Reading a nanobody interface on a SpoVG family protein, one change at a time

The target is a SpoVG family protein from Eisenbacteria bacterium, and the binder is a nanobody numbered sequentially along its chain.

Target sequence: MKITEIRMFLCDDTKLKATLSLTLEDQFVIKGIKVIEGRQGLFLAMPSRRKEDGTYEDICHPVNKETRDYFEQTVLEHYKERREGRGSGNRRPSEDDHSSPAPPA

Starting nanobody: EVQLVESGGGLVQPGGSLRLSCAASGGTDDIYIMGWFRQAPGKEREFVAAIIWVDGDAAYADSVKGRFTISADNSKNTAYLQMNSLKPEDTAVYYCAKYLWGKYSDWGQGTLVTVSS

Co-folded model of the target and the binder:
């Protein structure tokens, strides 16, 4: 199962560094993945929901270590590139443009 | 692996209050969701409360809503469970655990709460 696209939105929070979606095999999209600052560096959290009983659970998640490592390595490399490529500083992106082209169906 | 250590348990009368702590230390693992669970003798472990560490969003079992409050102090790597208006049915060993990658893990050893007159 290969990651074929990452759409990432950087955040200005001390703990929450980005939100993103992953496209798998050019066929399936997972939205709501988060890049989070932990004690030993950055890590991923999968999208989760609050159940009726009050607990949280992941909507989807890797089921083995190799896939978890692949997801983290791939996403965190992308985060580093986005961070370095945008330059650090007081940059503010324009938020008023809603006309992003839709991908072909 | 993160090490979670619960504290603050004890004996308290009905109507009383306790504050439990779950201190996170050691390891390389990171915390996204922290949950409190409890297990009374002869019963299954049951959910009590959970908090999303990064934003403070919290959820509660119906049996404790309005009486218990979960919080987190990131500067101390500690989550708290404030338990008010305690009842005999709250008597249990209370455990904390982290949730990431679809499962609760790194369970603490538990702290005993006894609510009895």
């Amino acid at each position: 199962m290969k990651i074929t696209e990452i759409r990432m939105f950087l955040c200005d929070d001390t703990k929450l560094k980005a939100t993103l979606s992953l496209t798998l095999e050019d066929q399936f999209v997972i939205k709501g993945i988060k890049v989070i600052e932990g004690r030993q560096g950055l890590f991923l959290a999968m999208p989760s929901r609050r159940k009726e009983d009050g607990t949280y659970e992941d909507i989807c998640h890797p089921v083995n270590k190799e896939t978890r490592d692949y997801f983290e390595q791939t996403v965190l490399e992308h985060y580093k590139e986005r961070r370095e490529g945008r330059g650090s500083g007081n940059r503010r992106p324009s938020e008023d443009d809603h006309s992003s082209p839709a991908p072909p169906a | 692996e993160v090490q979670l250590v619960e504290s603050g348990g004890g004996l308290v009368q009905p109507g009383g209050s306790l504050r439990l702590s779950c201190a996170a230390s050691g390891g390389t693992d990171d915390i996204y969701i922290m949950g409190w669970f409890r297990q009374a003798p002869g019963k299954e472990r049951e959910f009590v409360a959970a908090i999303i560490w990064v934003d403070g969003d919290a959820a509660y079992a119906d049996s404790v809503k309005g009486r218990f409050t979960i919080s987190a102090d990131n500067s101390k790597n500690t989550a708290y469970l404030q338990m008010n208006s305690l009842k005999p049915e709250d008597t249990a060993v209370y455990y904390c655990a982290k949730y990431l990658w679809g499962k609760y893990s790194d369970w603490g050893q538990g702290t005993l709460v006894t609510v009895s007159s």

The complexes described here are predicted structures, and every shift in binding is a computational model's estimate rather than a laboratory measurement.

The first mutant carried Y32V + A58G + Y99W, compared with the starting design as the baseline. Together the changes were predicted to be strongly harmful, so the baseline stayed as it was. In the baseline, binder Y32, in the first binding loop (CDR1), hydrogen-bonded to target K34 and lay against K34, I36 and A45. A58, in the second loop (CDR2), made a backbone hydrogen bond to target R50. Y99, in the third loop (CDR3), lay against E57 and D58 and hydrogen-bonded to the backbone of D58. The mutant had no reliably modelled placement, so its new contacts are unknown. Valine cannot hydrogen-bond through its side chain as tyrosine can, which may have contributed, but the three changes cannot be separated.

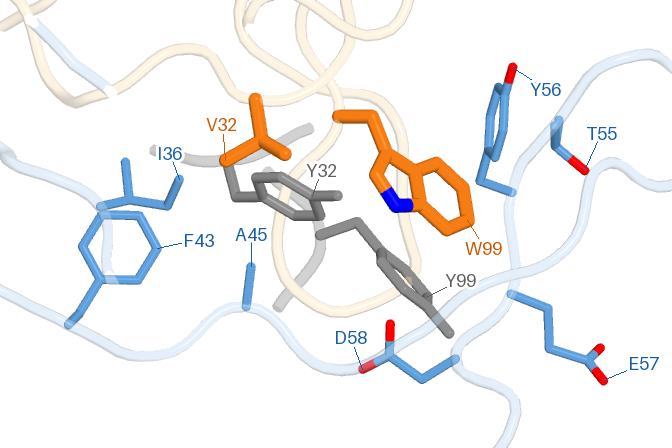
Close-up of Y32V and Y99W near target residues I36, A45, Y56, E57 and D58, with the old side chains in gray, the new ones in orange and the target's residues in blue. Here and below, any dashes link polar atoms that lie close in one sampled model; the text goes by what most predictions agree on, which may be fewer bonds.

The next mutant made one change in CDR1, Y32R. It was predicted to bind more weakly than the baseline, and the tyrosine was kept. Y32 had been in contact with target K34, I36 and A45. No dependable pose was available for the arginine, so the contacts do not show what went wrong. One possible reason is charge: a positive side chain was placed where the tyrosine had been touching a positively charged lysine, K34.

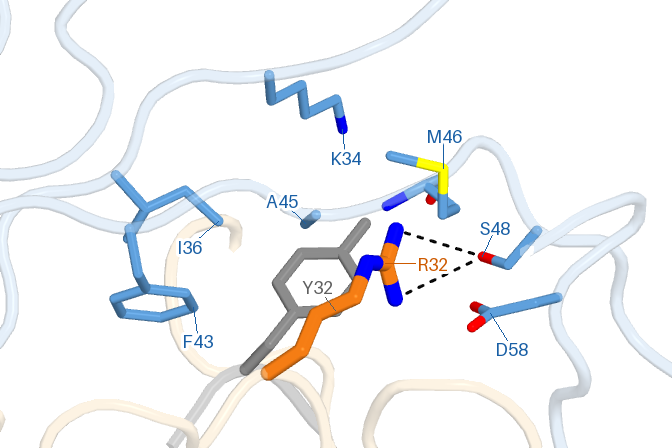
Close-up of Y32R with target residues K34, I36, A45, M46, S48 and D58.

D29L + D30S changed two neighboring CDR1 residues. The pair was predicted to be harmless, with no clear gain or loss, and was not carried forward. D29 had only grazed target R39, while L29 rested against it more fully. D30 had touched target F43, and the smaller S30 still did. Keeping the F43 contact may help explain why so little changed.

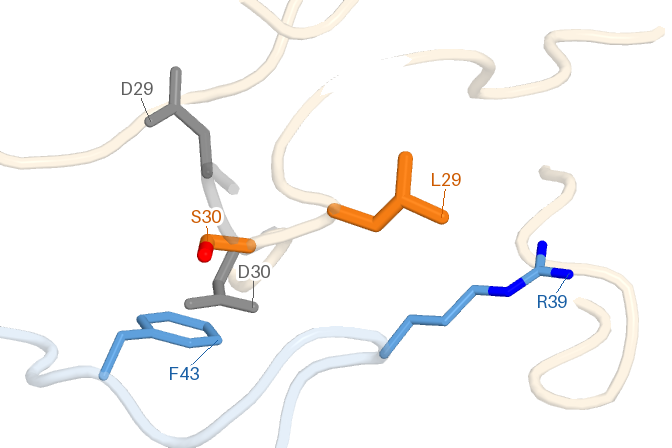
Close-up of D29L and D30S beside target residues R39 and F43, with the old binder laid onto the new pose.

G102L altered a glycine in CDR3. It was predicted to destabilize the complex severely, and the baseline kept its glycine. G102 had made a backbone hydrogen bond to target D58. The leucine had no trustworthy modelled position, so it is unclear whether that bond survived. Glycine has no side chain beyond a hydrogen, and the bulk of leucine may simply have been hard to fit here.

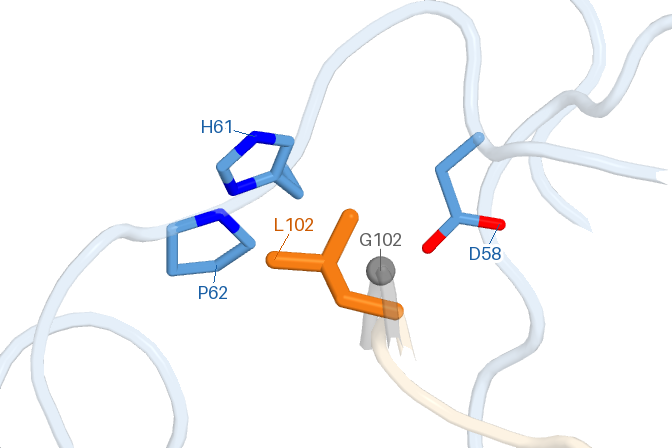
Close-up of G102L near target residues D58, H61 and P62.

In the following mutant, D57G + A59I in CDR2 were combined with Y99Q in CDR3. The combination was predicted to bind far more weakly, and none of it was kept. In the baseline, D57 hydrogen-bonded to target Y56, A59 lay against R50, G54 and Y56, and Y99 contacted E57 and D58. The mutant's interface could not be modelled with confidence. Glycine has no side chain with which to replace the aspartate's hydrogen bond, a plausible part of the loss, though the other two changes could matter as much.

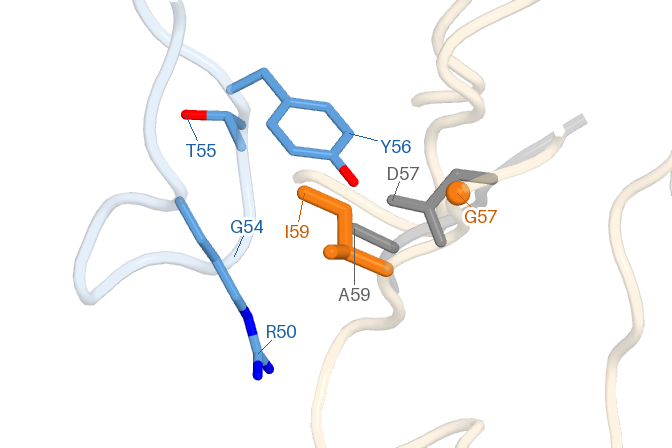
Close-up of D57G and A59I with target residues R50, G54, T55 and Y56.

L100N changed a single CDR3 residue. It was predicted to be harmless, neither clearly better nor clearly worse, and the baseline retained leucine. L100 had rested against target F43 and A45. N100 gave up those contacts but hydrogen-bonded to the backbone of L44, while Y32 lost its contact with K34. A polar contact may have compensated for the lost greasy one.

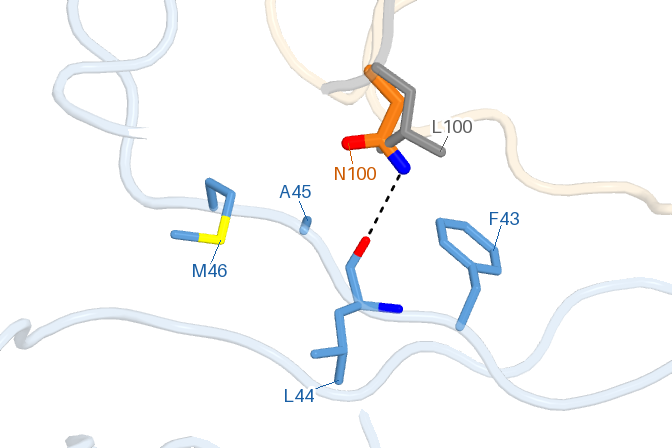
Close-up of L100N with target residues F43, L44, A45 and M46.

V54Y was a single change in CDR2. It was predicted to stabilize the complex greatly, and it became part of the new baseline. V54 had touched only I36 on the target, whereas Y54 reached K15, L16, K34 and I36. Elsewhere, the hydrogen bond from Y32 moved from K34 to S48, and the backbone bond from W101 to D58 disappeared. The larger aromatic side chain probably paid for these losses by covering more of the target.

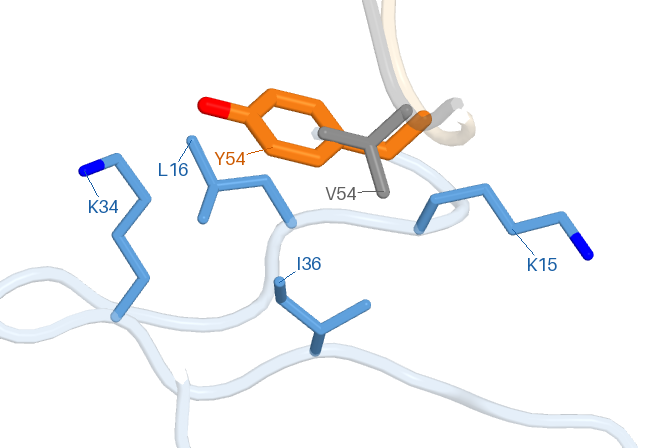
Close-up of V54Y with target residues K15, L16, K34 and I36.

On this Y54 baseline, the next mutant had I31Y + A58Y, one change in CDR1 and one in CDR2. It was predicted to be severely harmful, and both changes were dropped. I31 had made only slight contact with target F43, while A58 gave a backbone hydrogen bond to R50. Neither tyrosine could be placed reliably. Both replacements were much larger than the originals, so crowding is a reasonable suspicion, but nothing here shows which one was responsible.

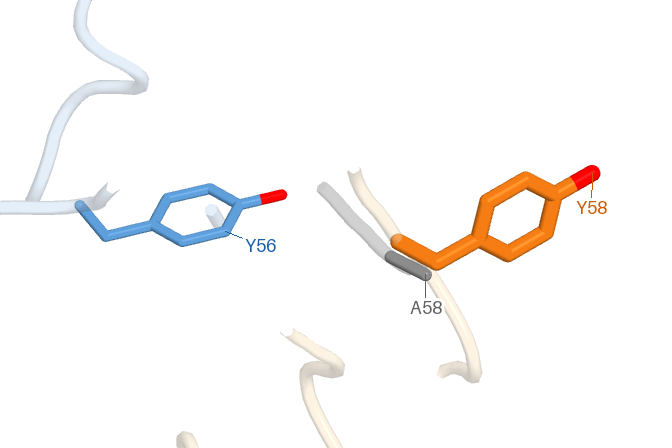
Close-up of A58Y beside target residue Y56.

G26S + Y32S in CDR1 were then joined by L100I in CDR3. This mutant was predicted to bind far more weakly than the baseline, which was left unchanged. G26 lost its backbone hydrogen bond to target R39. Y32 had been in contact with I36 and A45 and hydrogen-bonded to S48, but S32 only brushed A45. I100 kept F43 and lost A45, and Y54 let go of K15 and L16. W101 did regain its backbone bond to D58. Serine is too small to fill a tyrosine's place, which fits the thinner contact at position 32.

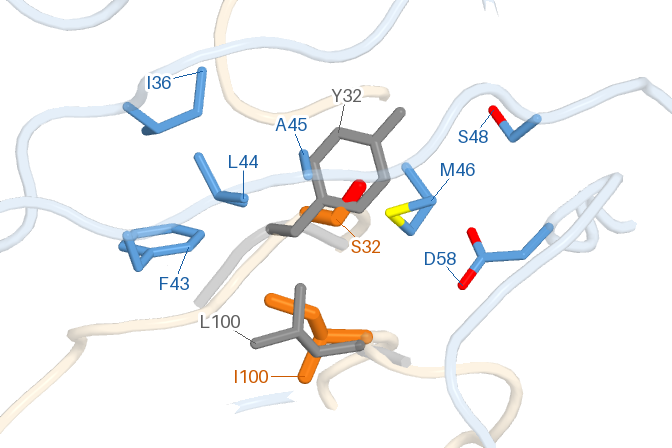
Close-up of Y32S and L100I with target residues I36, F43, A45, M46, S48 and D58.

T28Q + A58W paired a CDR1 change with a CDR2 change. The result was predicted to be harmful, and neither was carried forward. Residue 28 made the same slight contact with target Q40 before and after, and residue 58 kept its backbone hydrogen bond to R50. The difference appeared next door, where D57 lost both its salt bridge with R50 and its hydrogen bond to Y56. The bulky tryptophan may have disturbed its neighbor, though the pair was not tested separately.

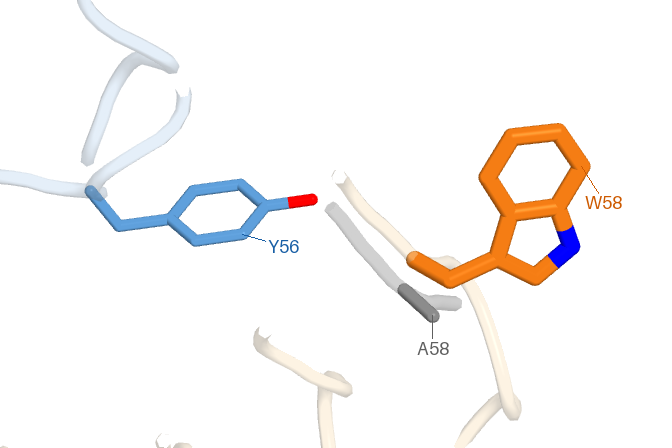
Close-up of A58W beside target residue Y56.

I33E + Y99D placed an acidic residue in both CDR1 and CDR3. The mutant was predicted to destabilize the complex severely, so the baseline kept I33 and Y99. I33 had rested against target Y56, and Y99 had contacted E57 and D58. The new side chains had no confidently modelled contacts. D99 would bring negative charge to a spot beside two acidic target residues, a likely source of repulsion, but I33E may also have contributed.

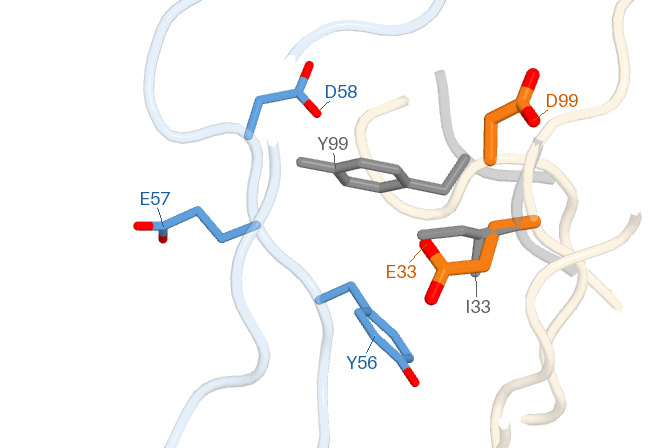
Close-up of I33E and Y99D near target residues Y56, E57 and D58, with the variant laid onto the earlier design's pose.

I52K was a lone CDR2 change. It was predicted to be harmless, with binding about level with the baseline, which kept isoleucine. Both I52 and K52 lay against target Y56. Y32 gained a contact with F43, while D57 lost its salt bridge with R50. The long lysine side chain could still cover Y56, which may be why the swap was tolerated.

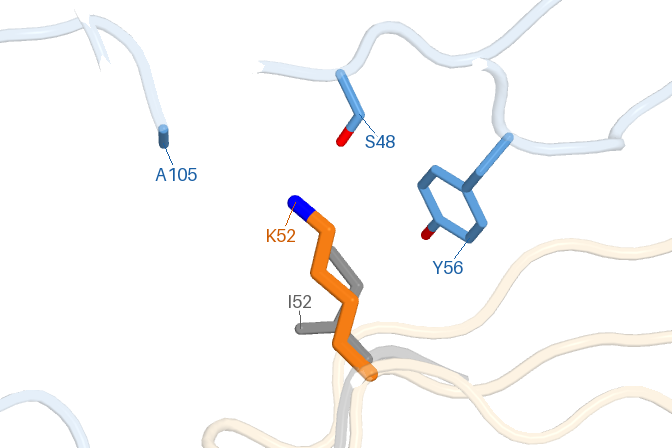
Close-up of I52K with target residues S48, Y56 and A105.

Y32W + A59Q + Y99S touched all three binding loops. The combination was predicted to be strongly harmful and was set aside. Y32 had been in contact with target I36 and A45 and hydrogen-bonded to S48, A59 had sat against R50, G54 and Y56, and Y99 had engaged E57 and D58. No dependable pose showed what replaced them. Serine has no aromatic ring to match that of Y99, one possible weakness among three untangled changes.

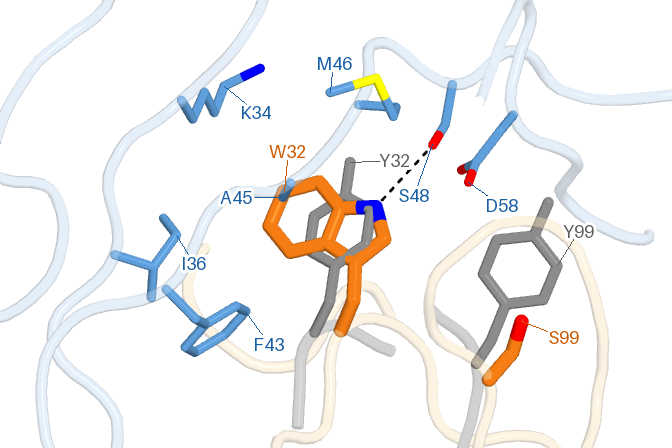
Close-up of Y32W and Y99S with target residues K34, I36, A45, S48 and D58.

D30T + A59G + L100E also spanned the three loops. This mutant was predicted to bind more weakly than the baseline, and no change was retained. T30 kept D30's contact with target F43, but G59 only skimmed R50, G54 and Y56. E100 lost F43 and A45 and came near E72, while W101 lost L44. New backbone hydrogen bonds from G26 to Q40 and from D57 to Y56 did not make up the difference. Repulsion between E100 and E72 may have added to the cost.

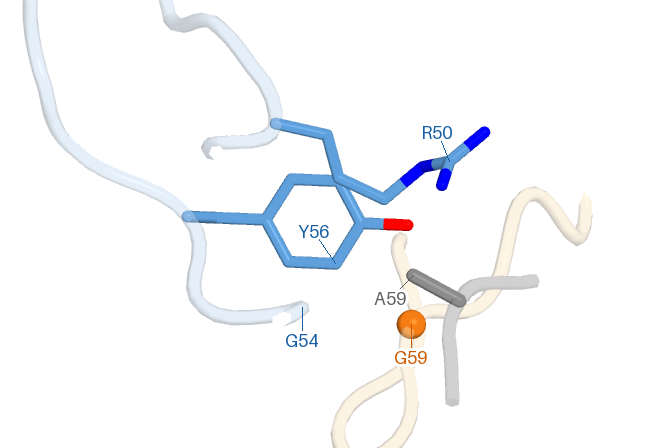
Close-up of A59G with target residues R50, G54 and Y56.

D57E + A58G in CDR2 came with G102V in CDR3. Together they were predicted to destabilize the complex severely, leaving the baseline intact. D57 had formed a salt bridge with target R50 and a hydrogen bond to Y56, but E57 held no steady contact. G58 also lost the backbone bond to R50. V102, by contrast, kept the backbone bond to D58 and touched D58 and H61. Glutamate has the same charge as aspartate but is longer, so length may matter at position 57.

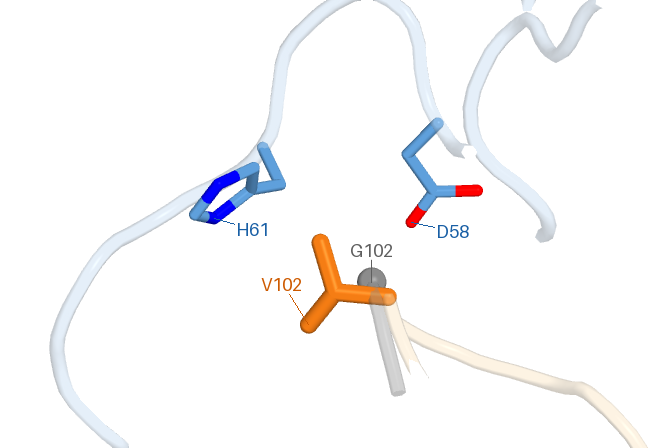
Close-up of G102V with target residues D58 and H61.

T28N + D30N changed two CDR1 residues. The pair was predicted to be helpful, and both asparagines joined the baseline alongside Y54. N28 touched target Q40 as slightly as T28 had. D30 had contacted only F43, whereas N30 also met G38 and Q40 and hydrogen-bonded to the backbone of R39 and Q40. Y32 gained F43. Asparagine's polar, uncharged side chain seems well suited to these backbone contacts, although the two changes were not tested apart.

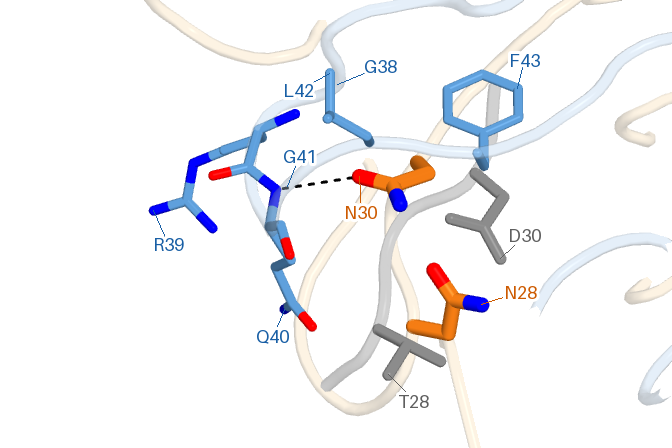
Close-up of T28N and D30N with target residues G38, R39, Q40, G41 and F43.

L100V was a single CDR3 change on that updated baseline. It was predicted to bind more weakly, so leucine stayed. L100 had rested against target F43 and A45, and V100 made only faint contact with L44 and D58. Valine is shorter than leucine and, unlike asparagine, has no polar side chain with which to form a hydrogen bond instead.

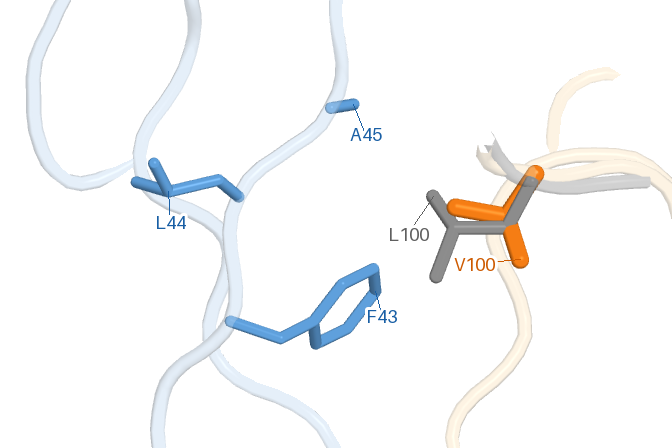
Close-up of L100V with target residues F43, L44 and A45.

Y32R + A58T + L100Q changed one residue in each loop. The combination was predicted to stabilize the complex further, and all three changes entered the baseline. Y32 had touched target I36, F43 and A45 and hydrogen-bonded to S48. R32 kept F43 and A45, hydrogen-bonded to the backbone of M46 and formed a salt bridge with D58. Q100 exchanged its contacts with F43 and A45 for a hydrogen bond to the backbone of L44, and W101 gained a backbone bond to H61. T58 lost the backbone bond to R50 and only grazed R50 and Y56. The opposite charges of R32 and D58 offer a likely benefit, but credit cannot be divided among the three.

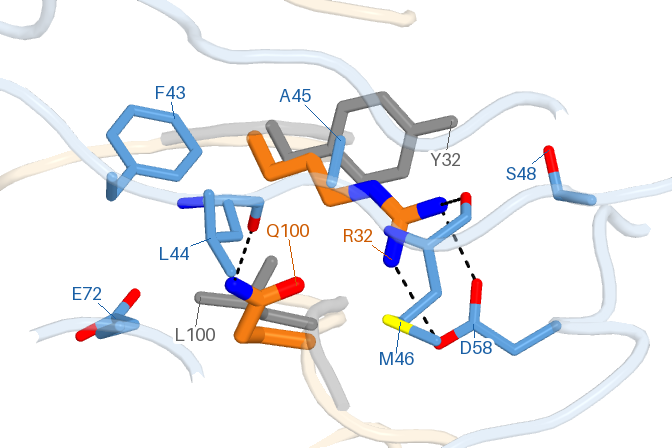
Close-up of Y32R and L100Q with target residues F43, L44, A45, M46, S48, D58 and E72.

A50Y + Y99Q combined a CDR2 change with one in CDR3. It was predicted to be severely harmful, and the baseline did not change. Y50 still lay against target Y56, as A50 had. Q99 only skimmed Y56, E57 and D58, losing the firm contacts and the hydrogen bond of Y99. R32 gained a bond to S48, but D29 lost its contact with R39, N30 its bond to the backbone of G41, and D57 its bond to Y56. Glutamine lacks tyrosine's aromatic ring, which may explain the weaker hold at position 99.

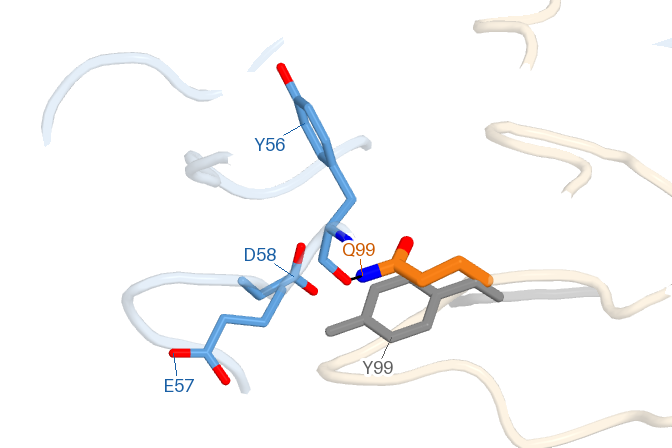
Close-up of Y99Q with target residues Y56, E57 and D58.

The best design overall was therefore the baseline carrying T28N, D30N, Y32R, V54Y, A58T and L100Q. It was predicted to bind far more tightly than the starting nanobody.

Final nanobody: EVQLVESGGGLVQPGGSLRLSCAASGGNDNIRIMGWFRQAPGKEREFVAAIIWYDGDTAYADSVKGRFTISADNSKNTAYLQMNSLKPEDTAVYYCAKYQWGKYSDWGQGTLVTVSS

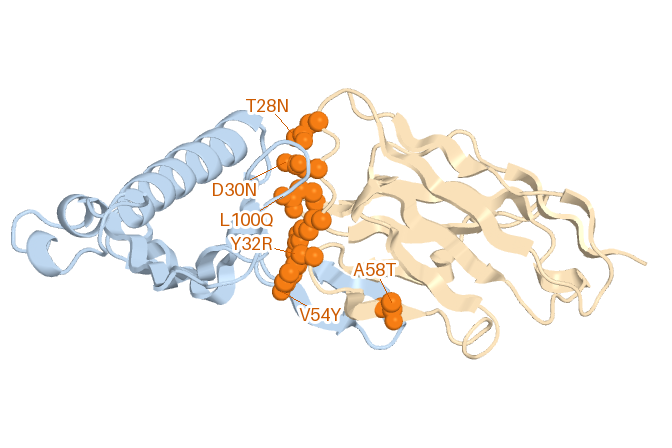
The whole final complex, with the target in pale blue, the binder in pale orange and the side chains that differ from the start shown as orange spheres.

For this target, the predictions favor a large aromatic residue at binder position 54, where tyrosine covers K15, L16, K34 and I36; this is the clearest lesson, because V54Y was tested alone. Position 30 appears to suit a small polar residue, with asparagine reaching the backbone of R39 and Q40, although its gain came together with T28N. Position 32 depends on its surroundings: arginine was unfavorable in the starting design but part of a favorable combination once Y54 was present, where it paired with D58.

At position 100, leucine or an amide that can hydrogen-bond to the backbone of L44 looks suitable. Valine was unfavorable alone, and glutamate, which came near E72, is best avoided, though it was tried only in a combination. Tyrosine is the safest choice at position 99 beside E57 and D58: every mutant that replaced it fared much worse, but always with other changes present. Glycine is favored at 102, where leucine alone was severely harmful.

In CDR2, the predictions favor keeping D57 near R50 and Y56, and a small A59, since the mutants altering them all did worse, again only in combinations. Position 58 accepted threonine within a favorable set, while its glycine, tyrosine and tryptophan versions all appeared in unfavorable ones. Position 52 tolerated either isoleucine or lysine against Y56. W101 and F47 were never changed, so their broad contacts suggest value without proving it. Above all, the predictions warn against adding negative charge near E57, D58 and E72, and against giving up aromatic contact at position 99.